Fitting a minibinder to a thioredoxin family protein

How does a small helical protein grip a surface that mixes opposite charges with patches of exposed hydrocarbon? That is the problem posed by this site on a thioredoxin family protein from the Terrabacteria group. Charged groups give up water reluctantly, so they need partners, while nonpolar patches need a close fit. The binding effects described here, like the structures, are predicted by computer and have not been measured.

Target sequence: MTLSNAASLSQERRERAFQEAVSFNTFVEQAQVNQQTLVSNFEAYAPNDQQLDFLNDRQEPVDVLVLAHDWCGDVVANLPLFGRIAERTDKLRLHILNRDPDNGDIADLYKHADGRNHIPTYIFFDGSGQELGVFIERPAEISALLGGWVDAFWTEHPELEGRGKPISALEETPRRELLHFLKQRRAEVIGQEQDAILREIQSIVSR

Starting binder, 80 residues: QKFTREKFEKMLKMFDEYDEENGHNDRFDEMMERLINLEYSGDFTPEKVRKVLRLYAKVFAKDGNPEEVQFIKKFMKMVD

Predicted structure:
Amino acid sequence: MTLSNAASLSQERRERAFQEAVSFNTFVEQAQVNQQTLVSNFEAYAPNDQQLDFLNDRQEPVDVLVLAHDWCGDVVANLPLFGRIAERTDKLRLHILNRDPDNGDIADLYKHADGRNHIPTYIFFDGSGQELGVFIERPAEISALLGGWVDAFWTEHPELEGRGKPISALEETPRRELLHFLKQRRAEVIGQEQDAILREIQSIVSR
Amino acid sequence: QKFTREKFEKMLKMFDEYDEENGHNDRFDEMMERLINLEYSGDFTPEKVRKVLRLYAKVFAKDGNPEEVQFIKKFMKMVD
């Protein structure tokens, strides 16, 4: 649990971060990897009008500062939804900042339960600059699916070596096939991921 | 010279040996994940690999991790 005052970004640091941050379109334009997948996921996300009512009913917009990198699978999977929301309503404004090398100080204020920072980290602010909450990495139900997908991969490929090893320790073939498998399976549940993230956002901004 | 797949696989092996000898380091693991994703995308070149390694040398230097900085220098020699 993070204490609100201890976790809060100072006004000065927040203002500098917003000045340095980029839009979703610029993040995609600058992407060195995964650019096509960022575009495809943006095009696939389609929240309906009722799902956005909780944002549109607000008097003031929410500002979301996100620490992100284009190489991160979770960023590639869920940042495009935030891009879509920011396109659809003026009540959510998206500010994208790379964590490394200069913004680890921000990331270290918002550590996960495991004691470490992760990306993406979405930090929500109201119109006065007060922190509303954070959403880190991915929804818990997507994390549960990932575990099952890894198990399914190895069950379906008994001829491949490496079960139980981190991906950096895998030989070329199982490494590439596992990455491909996980990427495909996550794309198949984009609607489920959309709805889980919208529930997270609503929980944060409706407090 | 072109950064070959053979050099990349050697780099991964060196990472595994470092991790076994020195224990798990999350930021070092992220660097390796970034390199793996770069290779998977088909977009890995010596220039892009050097960029990642230089970035993480800065990260480790800021974090006060000189042993990891020294290890990255070994990777830099493999790219050069």

The binder's first helix faces a helical stretch of the target around E172 and R175. Its second runs past that stretch and the target's W71 and R99, and its third meets the target's loop at D100 and P101. Every swap is in the binder, and each trial is made from, and compared with, the best design so far.

What happens with F15V and K58M, when F15 rests on the target's S168 and K58 on its P101? Predicted binding stays about level, and neither swap is kept. Valine loses steady contact, while methionine still lies against P101, probably doing what lysine's hydrocarbon stem did.

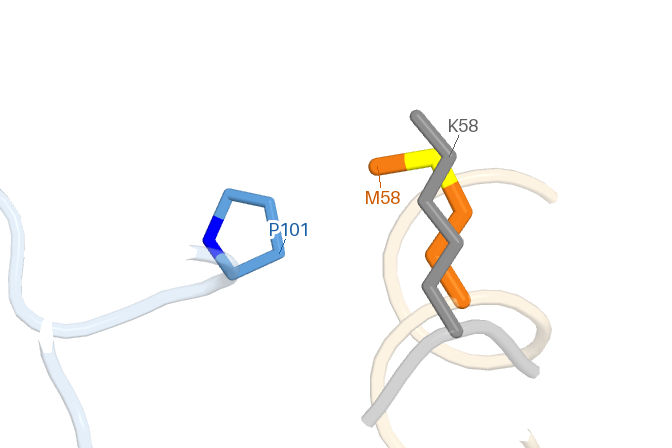
K58M beside the target's P101, with the old side chain gray, the new one orange and target residues blue. In every panel, a dashed line is a polar contact in that particular model; the text goes by what most predictions agree on, which may be fewer bonds.

F8, in the first helix, only grazes the target's R175, so what does F8I do? The variant is expected to be a weaker binder and is dropped. Isoleucine has no steady partner, and although the binder gains backbone hydrogen bonds to the target's R176, Y40 loses its bond to the target's H180. Perhaps the aromatic ring helps position the binder's helices.

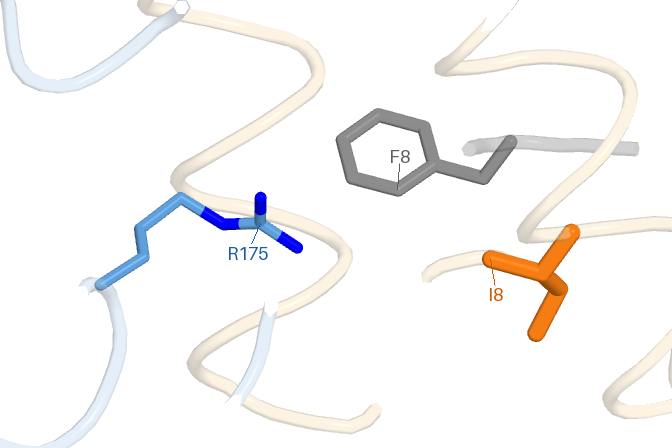
F8I and the target's R175.

R5 forms a salt bridge with the target's E172 but sits near its positive R176, while L38 brushes the target's V33. How do R5I and L38M fare? No real change in binding is expected, so both are set aside. Isoleucine leans on E172, and methionine still only brushes V33. Losing an attraction and a repulsion together may roughly cancel.

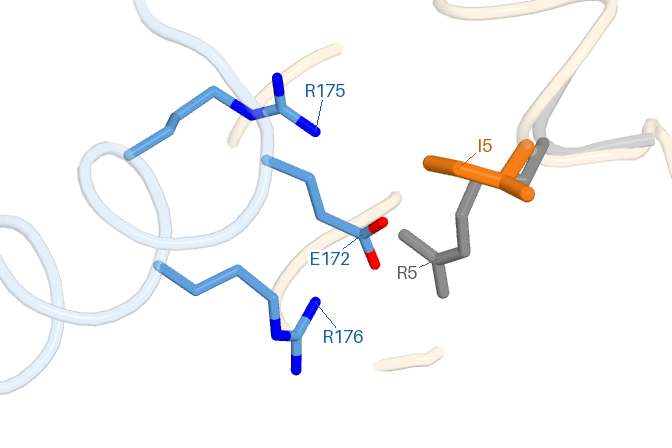
R5I with the target's E172, R175 and R176.

In the second helix, E30 touches the target's W71 and pairs with its R99, close to its negative D100, while N37 just reaches W71. What follows from E30D and N37Q? This design is expected to be a stronger binder and becomes the best so far. Aspartate keeps glutamate's partners, and the longer glutamine settles against W71. The binder's S41 also meets the target's V33, and Y56 hydrogen-bonds to the target's D100. A closer fit around the tryptophan is plausible, though neither swap is tested alone.

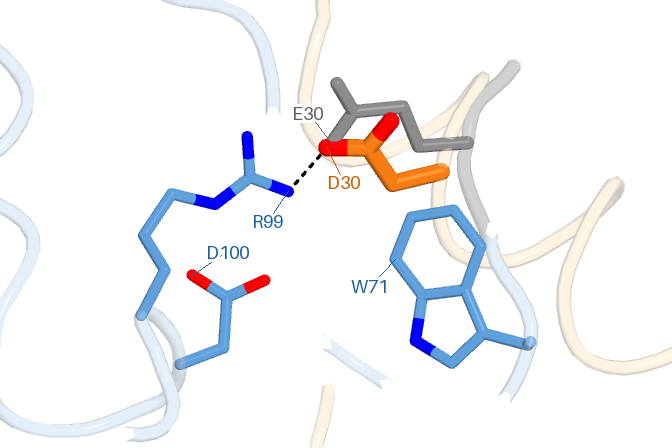
E30D among the target's W71, R99 and D100.

And L12F with D26S, where L12 skims the target's S168 and R175, and D26 makes a salt bridge with its R116? The prediction hardly moves, and the pair is left behind. Phenylalanine rests on S168, but serine gives up the bridge, so gains and losses may balance.

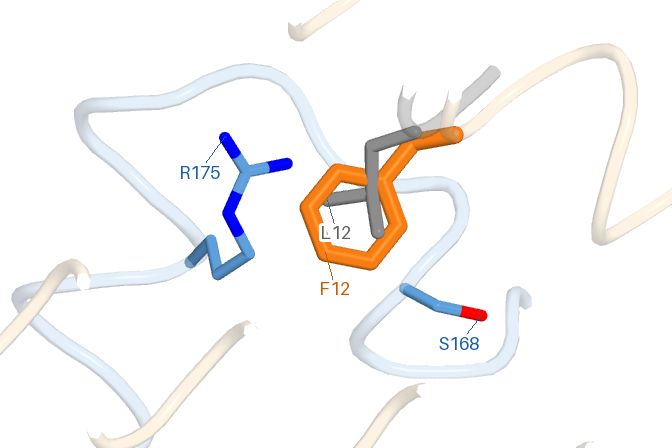
L12F near the target's S168 and R175.

Q37 now lies against the target's W71, so what comes of Q37L? A weaker binder is expected, and glutamine stays. Leucine touches both W71 and the target's L179, so the contacts do not explain the loss. This position may prefer a polar tip on a side chain of sufficient reach.

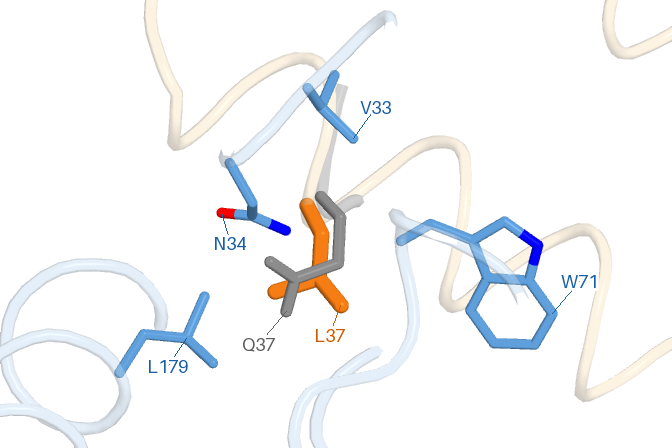
Q37L with the target's V33, N34, W71 and L179.

What about R5W, F8V, E33H and Y40H together? On the target, R5 pairs with E172, F8 grazes R175, E33 touches W71, and Y40 spreads over R176, L179 and H180. The result is expected to be a much weaker binder and is discarded. Tryptophan touches E172 without a salt bridge, valine loses contact, H33 stays on W71, and H40 retains only R176. The binder's E9 also loses its bridge to the target's R175. Shrinking F8 again may contribute, but the blame cannot be divided.

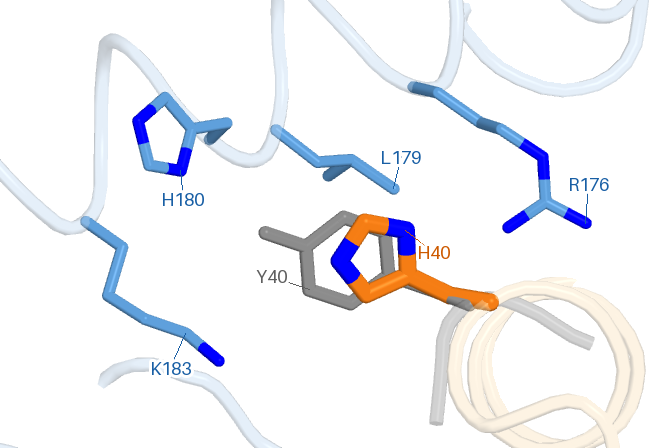
Y40H with the target's R176, L179, H180 and K183.

D30 holds the target's R99 and W71, M32 skims its S168, E33 touches its W71, and Y40 covers its R176, L179 and H180. How does the design take D30F, M32Q, E33Y and Y40A? It is expected to bind more weakly, so none is kept. F30 lies against the target's R99 and N117 with no charge to offer, the binder's Q32 meets S168, Y33 stays on W71, and alanine scarcely reaches L179. New salt bridges elsewhere apparently fail to repay the lost bridge and lost coverage.

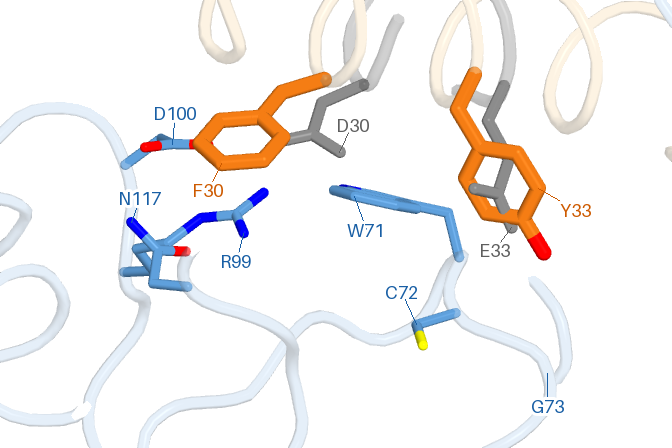
D30F and E33Y with the target's W71, C72, G73, R99, D100 and N117.

Where do K13Y, D30L, I36M and K48H lead? On the target, K13 pairs with E171, D30 pairs with R99, I36 nestles against I167, S168 and R175, and K48 brushes Q32. A far weaker binder is expected, and the set is rejected. The variant cannot be placed reliably on the target, so there are no new contacts to read. Removing salt bridges while reshaping a nonpolar contact may be too much at once.

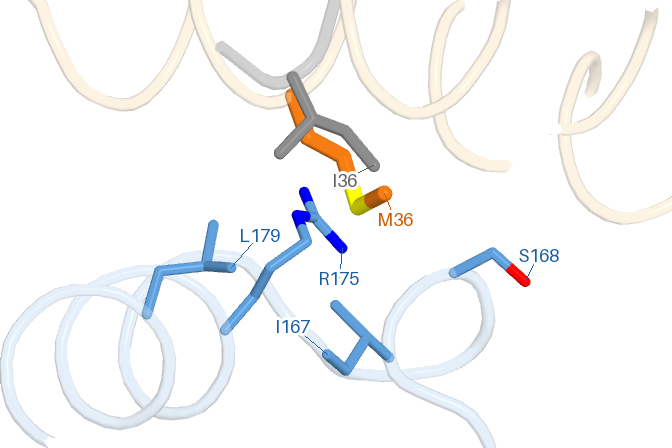
I36M with the target's I167, S168, R175 and L179.

What of R5H, L12D, D29N and V59Y? R5 bridges to the target's E172, L12 skims its S168 and R175, D29 has no steady partner, and V59 sits on its P101. This variant is expected to be a much weaker binder and goes no further. Histidine hydrogen-bonds to E172, D12 and N29 make only glancing contacts, and tyrosine hardly meets P101. The binder's K62 also loses its hydrogen bond to the P101 backbone, so the bulky ring may unseat the third helix, though any of the swaps could contribute.

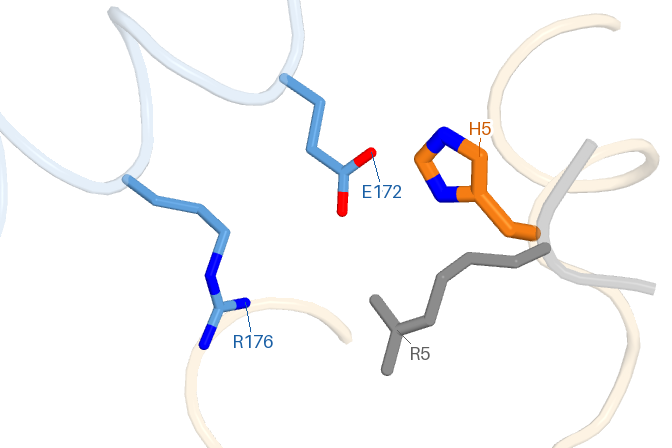
R5H with the target's E172 and R176.

Y56, in the third helix, hydrogen-bonds to the target's D100. Does Y56L make a difference? Expected binding is essentially unchanged, and tyrosine remains. Leucine makes no steady contact, but the binder gains hydrogen bonds to the target's G73 backbone and K183. The tyrosine's bond seems dispensable, or is offset by these.

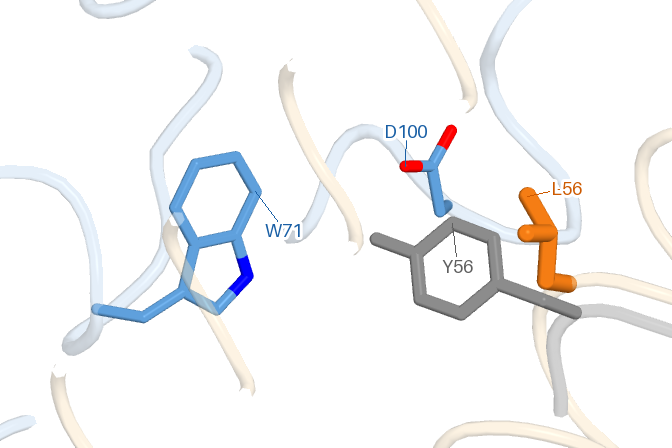
Y56L with the target's W71 and D100.

Next door, L55 makes only light contact with the target's D100, so what does L55I bring? The design is expected to be a stronger binder, and it becomes the best so far. Isoleucine fits against both D100 and P101, while the binder's K58 meets P101 and its K48 hydrogen-bonds to the target's Q32. The two side chains are isomers, so the gain probably comes from shape: branching nearer the backbone seems to suit this loop.

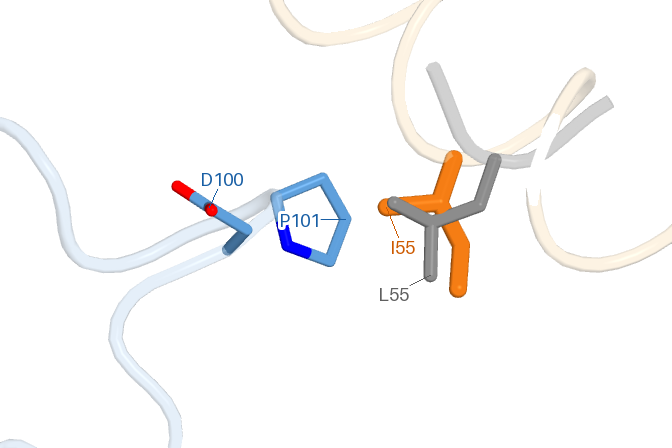
L55I against the target's D100 and P101.

How do D30K, E33V, E39T and V59S play out? On the target, D30 pairs with R99, E33 touches W71, E39 bridges to R175 and R176 near negative E172, and V59 rests on D100 and P101. The expectation is a far weaker binder, with no trustworthy bound arrangement, and the swaps are abandoned. Lysine would put a positive charge beside R99, a plausible cause that is not tested alone.

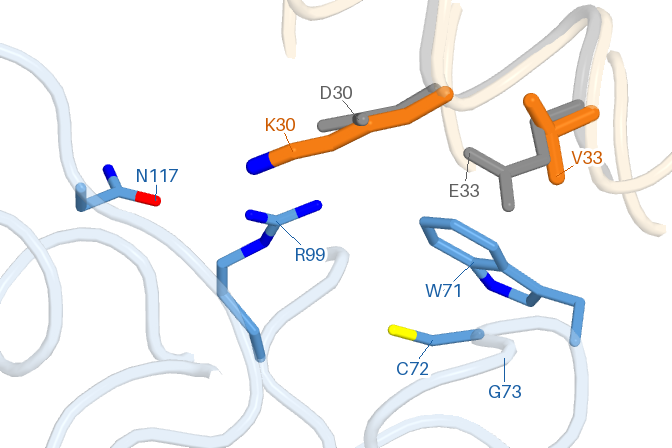
D30K and E33V, laid onto the earlier design's pose, with the target's W71, C72, G73, R99 and N117.

With R5 bridging to the target's E172 and Y40 covering its R176, L179 and H180, what do R5K and Y40E change? Predicted strength is much the same, and neither is adopted. Lysine preserves the bridge, and glutamate makes a new one to R176, which may compensate for the lost ring contacts.

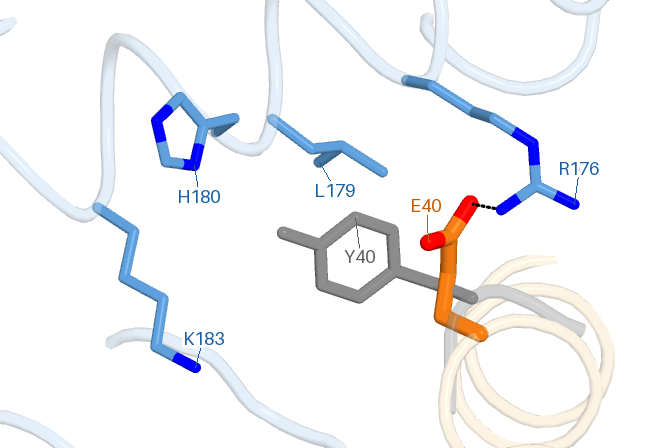
Y40E with the target's R176, L179, H180 and K183.

What if R5K, at that same bridge to the target's E172, comes with I55G, where isoleucine lies on the target's D100 and P101? This pair is expected to give a weaker binder and is not retained. Lysine again holds E172, but glycine scarcely reaches P101. Suspicion falls on glycine, which removes the side chain and tends to loosen helices.

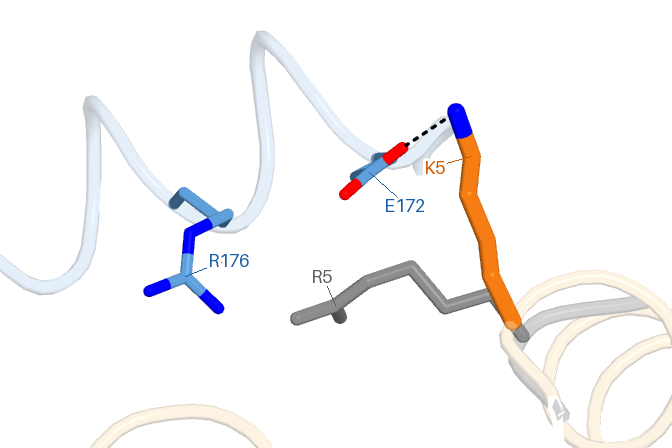
R5K with the target's E172 and R176.

D29 has no steady partner, E33 and R34 touch the target's W71, and E39 bridges to its R175 and R176 near its E172. What results from D29R, E33M, R34N and E39D? The design is expected to be a stronger binder, and all four are kept. R29 hydrogen-bonds to the target's S168, M33 spans its W71, I167 and S168, and the binder's N34 stays on W71. D39 gives up the bridges but also escapes the nearby like charge. Flexible, nonpolar methionine plausibly suits this patch better than glutamate, though the credit belongs to the group.

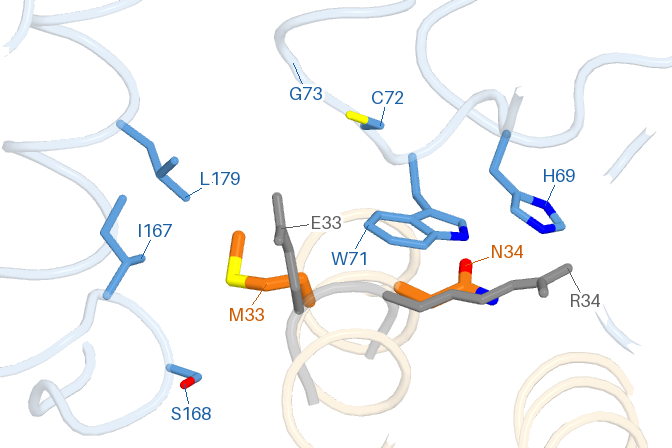
E33M and R34N with the target's H69, W71, C72, G73, I167, S168 and L179.

That design is the best overall, carrying D29R, E30D, E33M, R34N, N37Q, E39D and L55I. It is expected to be a much stronger binder than the start, and its interface is predicted with confidence.

Final sequence: QKFTREKFEKMLKMFDEYDEENGHNDRFRDMMMNLIQLDYSGDFTPEKVRKVLRIYAKVFAKDGNPEEVQFIKKFMKMVD

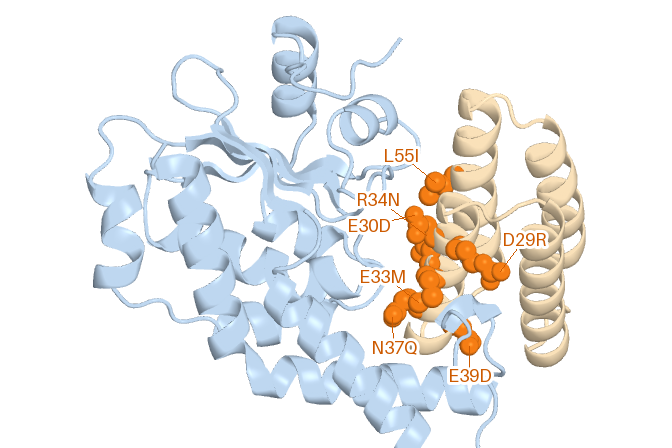
The whole final complex, with the target pale blue, the binder pale orange and side chains that differ from the start as orange spheres.

So what does this target want? The predictions favor a second helix fitted around the target's W71, with methionine at binder position 33, glutamine at 37 and an acid at 30 facing the target's R99. They favor isoleucine at 55 against the target's D100 and P101, and phenylalanine at 8 despite its slight contact. The binder's I36 and V59 supply further nonpolar contact, and Y40 covers the target's R176 and L179, though the last two are altered only alongside other swaps, as is I36. Positions 5, 56 and 58 appear more forgiving.

The predictions discourage leucine at 37, isoleucine at 8 and, less directly, glycine at 55. Every variant lacking the acid at 30 is also expected to be weaker, though each carries other swaps. Here, the shape and placement of a side chain seem to matter more than simply adding hydrophobic bulk or salt bridges.